Substitutions in a nanobody modelled against a translation initiation factor

The target was a translation initiation factor, or possibly one domain of it, from the Bacteroidota/Chlorobiota group. The binder was a nanobody (VHH) of 123 residues. All structures and outcomes reported here were computed, and none was measured in an experiment.

Target sequence: MVSKSHLDAMVTLKVRFEKKGRRGKGVTVVSGFHHTREDLESLARKLKSTCGAGGTVKNETIEIQGDHREKVKALLADMGFNVGK

Starting nanobody sequence: QVQLVETGGGLVQAGGSLRLSCVASGGTFRILYMGWFRQAPGKERDFVAGILLEVGYTYYQDSVKGRFTISRDNAKNTVYLQMNSLKPEDTAVYYCKALEGSRGGGGRVGSVWGRGTLVTVSS

Structure prediction before any mutation:
């Protein structure tokens, strides 16, 4: 066992899908941030562009229209973020 | 496909400084993200610092915050890593990584690595 790094404690993000209403509609939600809203807006723009989808920053989370969990997790990991289950 | 070349590695005493450079060339010219990762002997490649090039947002591994600074020169397609107050545990091969997108947005994103530059910090 290696002592837990500060990265794991400070920057581990969660990616989940929230169903909204009927017909399988929903959003991919990225949470666990401790960044300013301005920082989140810049990251959200990157995620929206990569997924080809709309989205917004809400309550210190980023929401992306549709189910893009796998793509979002891969991109965040590629950018050096730790991503939880 | 973009190509990345790192320079600036070398041997330095603990407490010293180095500045790494990563020059991007070829491929598409829309590079969305550049970052630095490092791999110490026997360890996995770990994130060090990243920058979202369009807006200039930067973020760092906690162990390097306050000591390392990532910056950019978009005119030269270059990203820098200024490393100050170096410690022996910073010894590693440092790799530059870029994520590029297609022109026009909404397209696929490809990633590419540089060849790495060795940084050795002696006590």
């Amino acid at each position: 066992m290696v002592s837990k790094s500060h990265l794991d404690a400070m920057v581990t993000l969660k990616v989940r899908f929230e169903k909204k209403g009927r017909r399988g509609k929903g959003v991919t939600v990225v949470s666990g941030f401790h960044h300013t809203r301005e920082d989140l807006e810049s990251l959200a723009r990157k995620l929206k562009s990569t997924c080809g989808a709309g989205g917004t920053v809400k309550n210190e989370t980023i929401e992306i229209q549709g189910d893009h969990r796998e793509k979002v997790k891969a991109l965040l990991a590629d950018m050096g973020f730790n991503v939880g289950k | 496909q973009v190509q990345l070349v790192e320079t600036g590695g070398g041997l330095v005493q603990a407490g010293g400084s180095l500045r790494l450079s990563c020059v991007a060339s070829g491929g598409t010219f829309r590079i969305l993200y550049m970052g630095w990762f490092r791999q110490a002997p026997g360890k996995e490649r770990d994130f060090v610092a990243g920058i979202l090039l369009e807006v200039g947002y930067t973020y760092y591994q906690d162990s390097v915050k306050g000591r390392f600074t990532i910056s950019r020169d978009n005119a030269k397609n270059t990203v820098y890593l200024q490393m100050n107050s170096l410690k022996p545990e910073d010894t590693a091969v440092y790799y530059c990584k870029a994520l590029e997108g297609s022109r026009g947005g909404g397209g696929r994103v490809g990633s590419v690595w540089g060849r790495g530059t060795l940084v050795t910090v002696s006590s």

The site on the target was mostly helical, comprising Ala9 to Val11, Glu38 to Leu40, Ser42, Leu43, Arg45, Lys46, Ser49 to Cys51, Leu75, Asp78 and Met79. Loops supplied Phe33, His35, Gly52, Gly80 and Phe81. Residues were numbered sequentially along each chain, not by an antibody scheme. All changes were made in the nanobody, and each mutant was compared with the parent sequence, meaning the best design up to that point.

Mutant 1 carried Glu54Asp/Tyr59Trp, both in CDR2. The starting nanobody could not be placed reliably on the target, so neither original residue had assignable contacts. The mutant was predicted to bind better and became the parent sequence. Asp54 formed a hydrogen bond with target Ser42 and a salt bridge with Arg45, while Trp59 lay against target Met79 and Phe81 and hydrogen-bonded to the Met79 backbone. An acid beside a basic residue and a large ring on a hydrophobic patch were both plausible anchors, but this mutant did not separate their contributions.

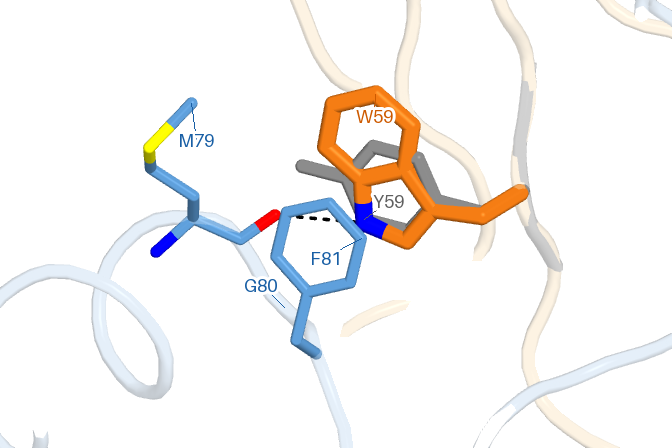
Tyr59Trp beside target Met79, Gly80 and Phe81, with the earlier binder overlaid on the new pose, the old side chain in gray, the new one in orange and target residues in blue. Here and below, any dashes link polar atoms that lie close in one sampled model; only those that persist from model to model count as bonds in the text.

Mutant 2 introduced Ser102Pro in CDR3, where the serine had no consistent contact with the target. Predicted affinity was essentially unchanged, and the parent sequence was retained. The proline only grazed target Ser49, and binder Asp62 lost its contact with target Met10. The position appeared to lie at the margin of the interface, where a stiffer backbone made little difference.

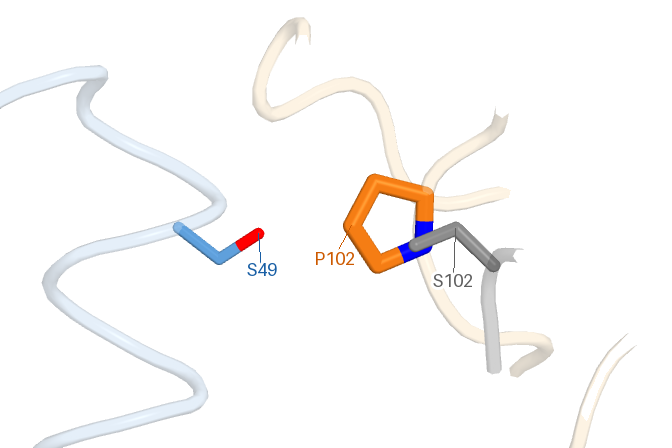
Ser102Pro near target Ser49.

In mutant 3, Glu100Tyr replaced a CDR3 glutamate that made only marginal contact with target Lys46. This mutant was predicted to bind about as well as the parent sequence and was not carried forward. The tyrosine found no lasting partner, suggesting that the original charge contributed little and that the ring had no surface to cover.

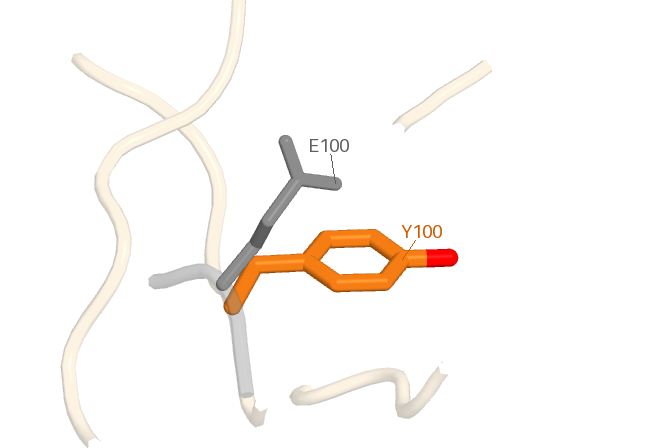
Glu100Tyr, with no target residue near enough to be drawn.

Mutant 4 carried Tyr57Met in CDR2. The tyrosine had hydrogen-bonded to target His35 and rested against His35, Asp39 and Phe81. Predicted affinity increased greatly, and the change was kept. Methionine touched the same residues without the hydrogen bond, but the pose shifted and binder Leu52 came into contact with target Ser42. A slender, flexible side chain probably let CDR2 settle more closely than a rigid ring had allowed, outweighing the lost bond.

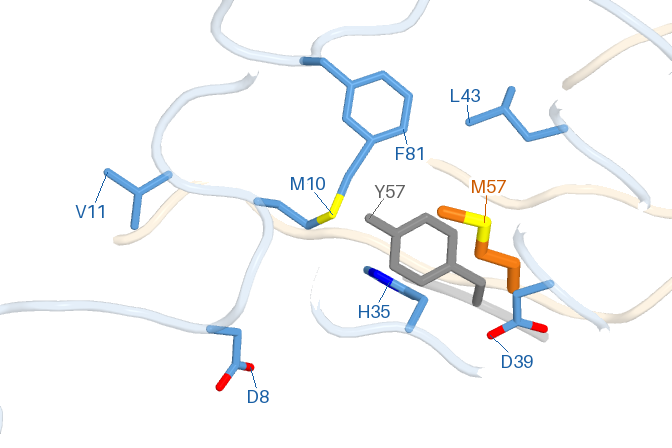
Tyr57Met among target residues including His35, Asp39, Leu43 and Phe81.

Mutant 5 combined Tyr33Ser/Asp54Tyr. In the parent sequence, Tyr33 of CDR1 lay on target Met79 and hydrogen-bonded to its backbone, while Asp54 bonded to target Ser42 and formed salt bridges with Arg45 and Lys46. The combination was expected to be a much weaker binder and was discarded. The nanobody adopted a different pose, with Ser33 only brushing target Leu7 and Val11, and Tyr54 resting on Met79. Loss of the ring, of the acid or of both could have undone the original arrangement.

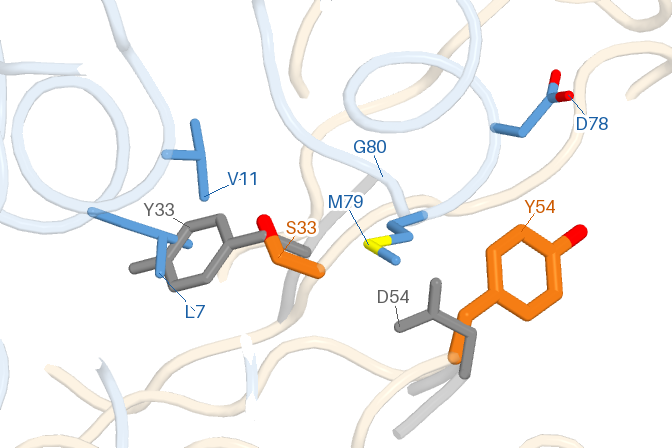
Tyr33Ser/Asp54Tyr with target Leu7, Val11, Asp78, Met79 and Gly80, the earlier binder overlaid on the new pose.

Mutant 6 carried Tyr33Asn/Trp59His/Gly107Asp. Tyr33 and Trp59 had both contacted the side chain and backbone of target Met79, with Trp59 also reaching Phe81, whereas Gly107 in CDR3 lay at the edge of target Ser49 and Thr50. Predicted affinity was far lower, so the parent sequence stood. In a different pose, Asn33 bonded to the backbone of target Gly80, His59 met target Val11 and His34, and Asp107 had no stable contact. Replacing both aromatic residues around Met79 with smaller, more polar ones was a likely cause, though no change was isolated.

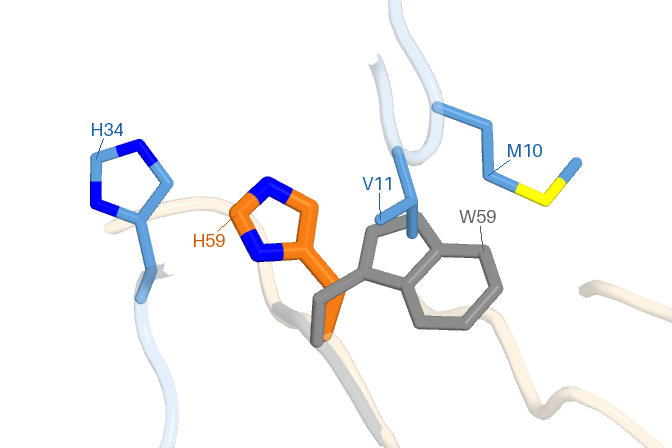
Trp59His with target Met10, Val11 and His34, the earlier binder overlaid on the new pose.

Mutant 7 altered CDR1 with Leu32Asn/Tyr33Trp. Leu32 had leaned on target Lys46, and Tyr33 had made its packing and backbone contacts with Met79. The mutant was a poorer predicted binder and was set aside. Asn32 still touched Lys46 and Trp33 still covered Met79, but the backbone hydrogen bond was absent, the pose shifted, and binder Asp54 lost its salt bridge to Lys46. The larger ring may have been unable to reproduce the bond made by tyrosine, and asparagine may have been less suited to the aliphatic stem of the lysine.

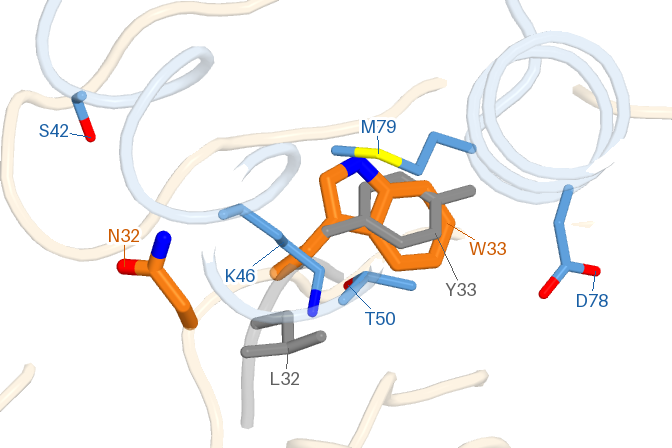
Leu32Asn/Tyr33Trp with target Ser42, Lys46, Thr50, Asp78 and Met79.

Mutant 8 carried Trp59Tyr alone, restoring the starting residue in place of the tryptophan that spanned target Met79 and Phe81. Predicted affinity decreased sharply, and Trp59 was kept. Tyrosine preserved the Met79 backbone bond and the Phe81 contact but no longer packed against Met79. As the pose shifted, binder Leu52 left target Ser42 and Lys46 and binder Met57 left target His35, although binder Phe37 reached target Gly80. The broader indole ring thus appeared to help position the rest of CDR2.

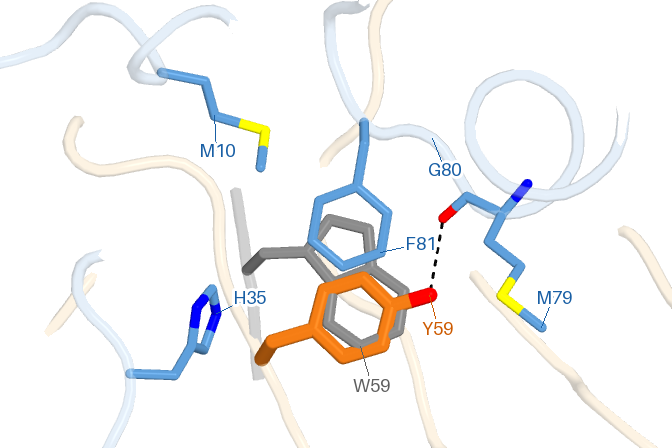
Trp59Tyr with target Met10, His35, Met79, Gly80 and Phe81.

Mutant 9 combined Leu32Tyr/Trp59Tyr/Leu99Ile. Leu32 had contacted target Lys46, Trp59 had covered Met79 and Phe81, and Leu99 in CDR3 had rested on target Asp78 and Met79. This mutant was predicted to bind much worse and was dropped. No reliable pose emerged, so its contacts could not be read. Trp59Tyr had been costly by itself and may have sufficed, leaving the effects of the other changes unknown.

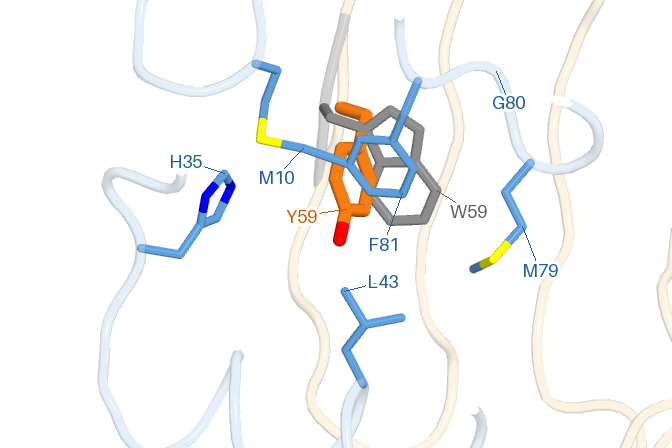
Trp59Tyr in the mutant overlaid on the earlier design's pose, with target residues including Met79, Gly80 and Phe81.

Mutant 10 carried only Tyr33Asn, at the tyrosine that covered target Met79 and bonded to its backbone. It was a far poorer predicted binder, and the parent sequence remained. The nanobody docked differently, with Asn33 touching target Met10 and bonding to the Gly80 backbone. This isolated change showed that the modelled interface depended on Tyr33, probably because its ring and hydroxyl together provided a fit that a short amide could not.

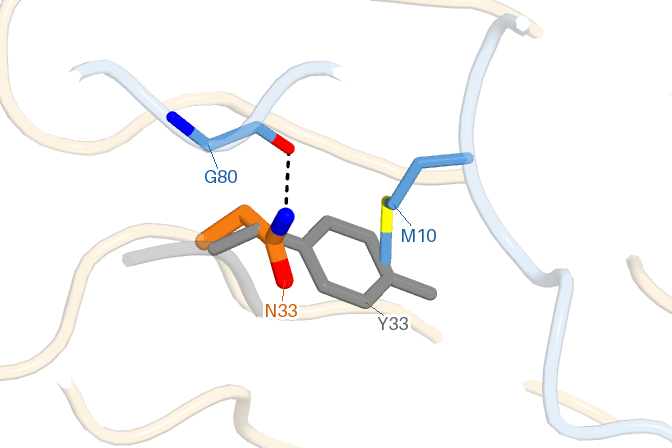
Tyr33Asn with target Met10 and Gly80, the earlier binder overlaid on the new pose.

Mutant 11 introduced Gly101Phe at a CDR3 position that had no persistent contact with the target. Predicted affinity was higher, and this mutant became the parent sequence. The phenyl ring settled against target Lys46 and Leu75. The gain probably came from burying nonpolar surface, including the hydrocarbon portion of the lysine, that glycine had left uncovered.

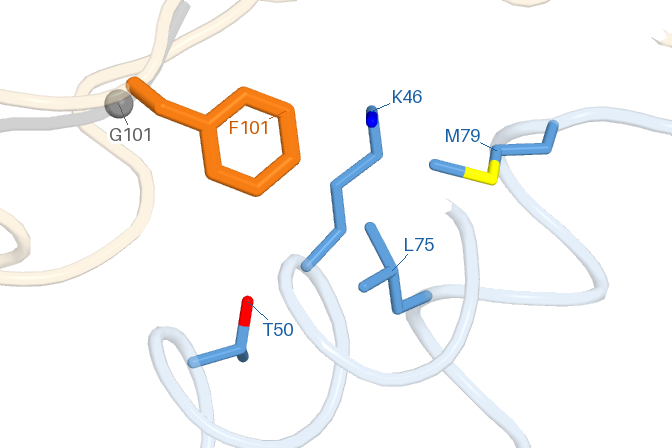
Gly101Phe with target Lys46, Thr50, Leu75 and Met79.

Mutant 12 carried Met57Phe/Phe101Pro. Met57 had been lodged among target Phe33, His35, Asp39 and Phe81, and Phe101 had covered target Lys46 and Leu75. Predicted affinity fell steeply, and neither change was adopted. Phe57 instead contacted target Ser5, Glu38 and Asp39, Pro101 made no regular contact, and binder Thr58 lost its backbone hydrogen bond to target His35. The ring at position 57 seemed to fit poorly where methionine had been, but the loss of packing at position 101 could also have contributed.

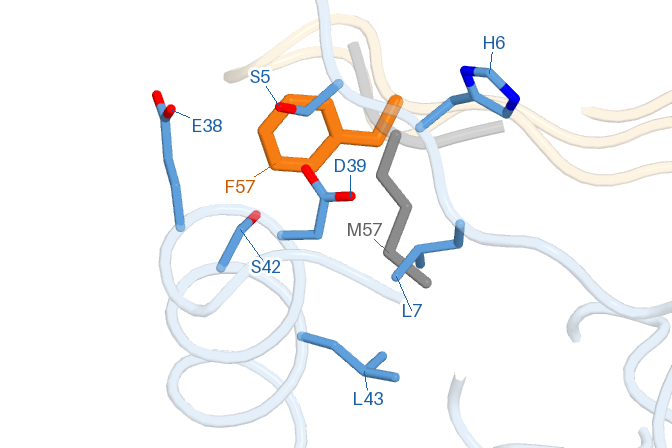
Met57Phe with target residues including Ser5, Glu38, Asp39 and Ser42.

Mutant 13 combined Leu32Phe/Arg103Glu/Gly107Arg. Leu32 had rested on target Lys46, Arg103 in CDR3 had no steady partner, and Gly107 had only skimmed target Ser49 and Thr50. The mutant was expected to be a stronger binder, and all three changes were carried forward. Phe32 maintained the Lys46 contact, Glu103 remained unengaged, and Arg107 lay against target Gly52. Elsewhere in CDR3, Leu99 engaged target Asp78, Phe101 exchanged target Leu75 for Ser49, and the Gly106 backbone bonded to Ser49. Closer seating of this loop may have explained the gain, which could not be assigned to any one change.

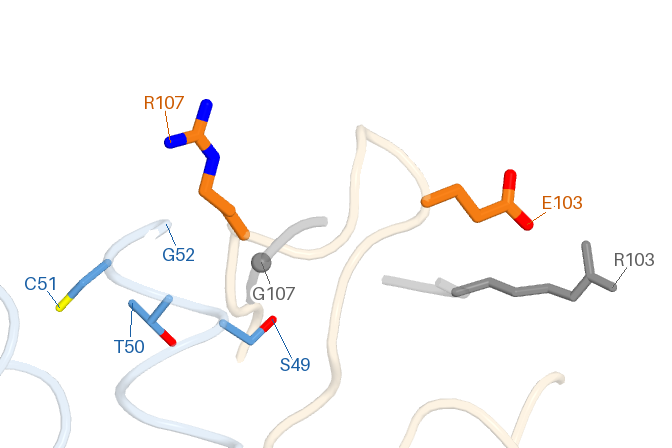
Arg103Glu/Gly107Arg with target Ser49, Thr50, Cys51 and Gly52.

Mutant 14 carried Asp54Leu/Phe101Glu/Arg107Lys. Asp54 had engaged target Ser42, Arg45 and Lys46, Phe101 had lain on Lys46 and Ser49, and Arg107 had touched target Gly52. Predicted affinity decreased, and the parent sequence was retained. Leu54 had no stable contact, Lys107 only grazed target Ser49, Thr50 and Gly52, and binder Gly106 lost its bond to Ser49. Glu101 did form a salt bridge with Lys46, but this apparently could not offset the polar contacts and packing given up.

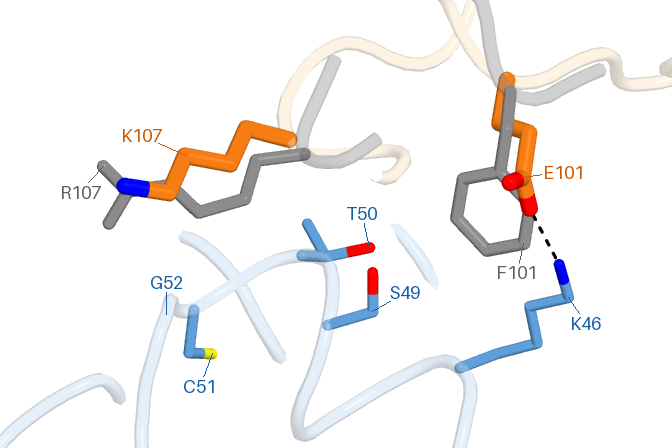
Phe101Glu/Arg107Lys with target Lys46, Ser49, Thr50, Cys51 and Gly52.

Mutant 15 introduced Tyr33Glu/Asp54Glu/Met57Glu. These positions had respectively contacted target Met79, the polar group of Ser42, Arg45 and Lys46, and the surface formed by target Phe33, His35, Asp39 and Leu43. The mutant was predicted to bind far worse and was not kept. The model gave no dependable placement. Charges at two packing positions, one of them beside the acidic target Asp39, were a plausible cause, and the effect of lengthening the acid at position 54 remained unresolved.

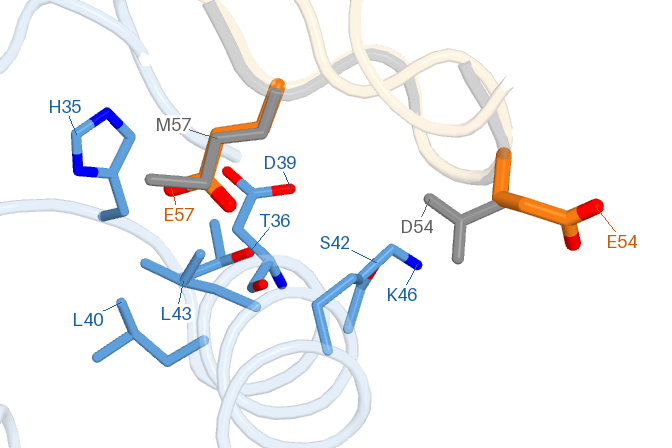
Asp54Glu/Met57Glu in the mutant overlaid on the earlier design's pose, with target residues including His35, Asp39, Ser42 and Lys46.

Mutant 16 altered CDR2 with Leu52Ile/Asp54Gly/Thr58Ser. Leu52 had sat against target Ser42, Leu43 and Met79, Asp54 had made its hydrogen bond and salt bridges, and the Thr58 backbone had bonded to target His35. Predicted affinity was much lower, and the parent sequence again stood. This mutant also lacked a well-defined pose. Removing the Asp54 side chain was the most drastic change chemically, although branching nearer the backbone at position 52 or the smaller residue at 58 might also have disturbed the loop.

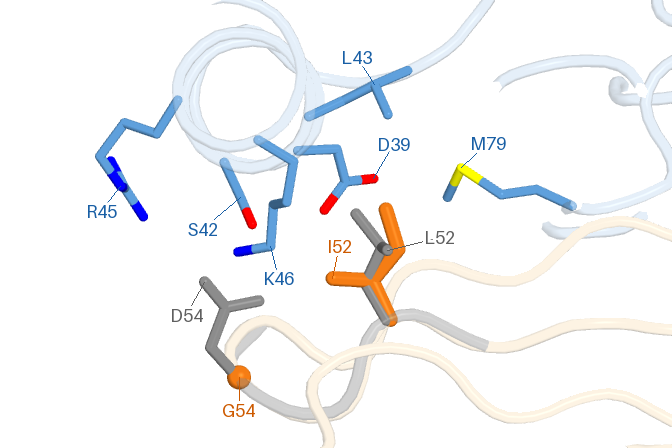
Leu52Ile/Asp54Gly in the mutant overlaid on the earlier design's pose, with target residues including Ser42, Leu43, Arg45, Lys46 and Met79.

Mutant 17 repeated Trp59Tyr in the updated parent sequence, where tryptophan still contacted target Met79 and Phe81 and bonded to the Met79 backbone. It was expected to be a weaker binder and was rejected, although the decline was smaller than in mutant 8. Tyrosine this time preserved all of those contacts. Binder Met57 lost target Phe33, while binder Phe32 and Phe37 gained target Leu75 and Gly80, respectively. The contacts did not clearly explain the result, though the smaller ring may have covered the patch less fully.

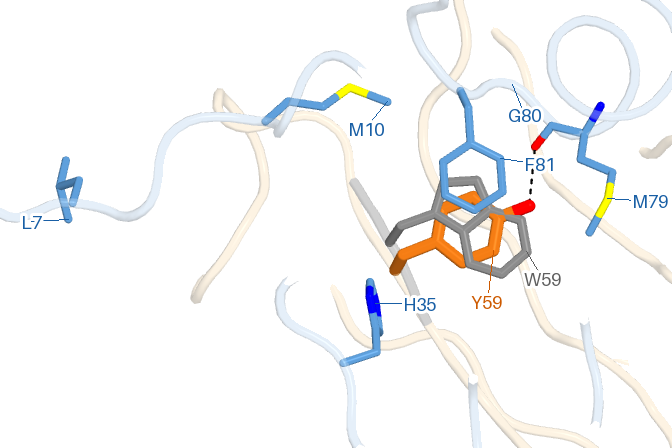
Trp59Tyr with target residues including His35, Met79, Gly80 and Phe81.

Mutant 18 combined Met57Trp/Trp59Tyr/Phe101Glu. Met57 had contacted target Phe33, His35, Asp39 and Leu43, Trp59 had spanned Met79 and Phe81, and Phe101 had rested on Lys46 and Ser49. Predicted affinity dropped markedly, and the changes were not retained. Trp57 kept the methionine's partners and added Phe81 and a hydrogen bond to His35, and Glu101 formed a salt bridge with Lys46. However, Tyr59 kept only Phe81 and the Met79 backbone bond. Binder Phe47, Leu52 and Thr58 lost their respective contacts with target Met79, Ser42 and His35, while binder Phe37 gained target Gly80. The local gains appeared to come at the expense of the surrounding fit, with no single change demonstrably responsible.

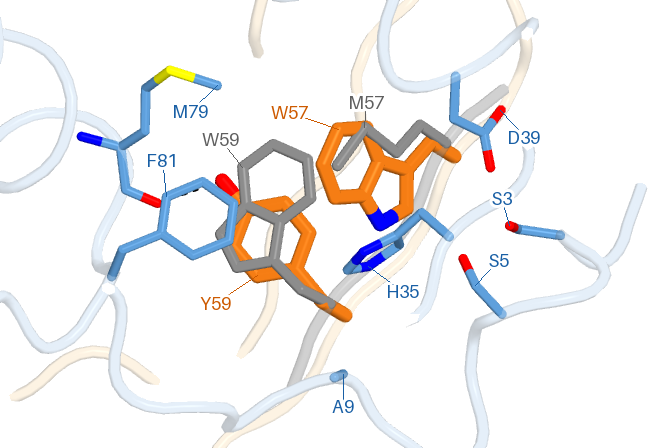
Met57Trp/Trp59Tyr with target residues including His35, Asp39, Met79 and Phe81.

The best design overall was mutant 13, which differed from the start by Leu32Phe/Glu54Asp/Tyr57Met/Tyr59Trp/Gly101Phe/Arg103Glu/Gly107Arg. It was predicted to bind far better than the starting nanobody, and its interface was modelled with confidence.

Final nanobody sequence: QVQLVETGGGLVQAGGSLRLSCVASGGTFRIFYMGWFRQAPGKERDFVAGILLDVGMTWYQDSVKGRFTISRDNAKNTVYLQMNSLKPEDTAVYYCKALEFSEGGGRRVGSVWGRGTLVTVSS

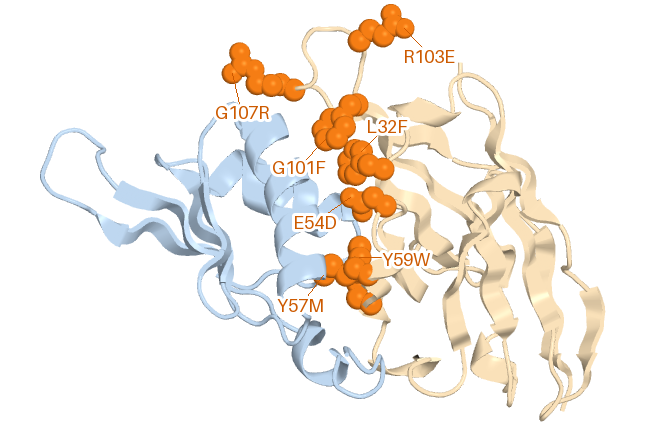
The whole final complex, with the target in pale blue, the binder in pale orange and the side chains that differ from the start as orange spheres.

Taken together, the predictions favored a binder that enclosed target Met79 with aromatic and nonpolar side chains. Tyr33 and Trp59 each combined packing with a hydrogen bond to its backbone, supported by binder Leu52 and framework Phe47. Beside target His35 and Asp39, they favored a flexible methionine at position 57, with the Thr58 backbone bonded to His35. Asp54 supplied a short acid for target Ser42, Arg45 and Lys46, although it was never changed alone. Phenylalanine at position 101 was favored over glycine and shared target Lys46 with Phe32. The rest of CDR3 extended the interface, with Lys97 forming a salt bridge to target Asp78, Gly106 and Arg107 reaching target Ser49 and Gly52, and Val109 meeting target Leu75. The changes tried at positions 100 and 102 made little difference.

The predictions disfavored a small polar residue at position 33, a smaller ring at 59 and tyrosine at 57. On the weaker evidence of combined changes, they also disfavored other rings at 57, loss of the acid at 54, and acidic residues at the packing positions 33, 57 and 101. Overall, they favored side chains that let the neighboring loops sit closely on the target over those that added a hydrogen bond or salt bridge at the cost of that fit.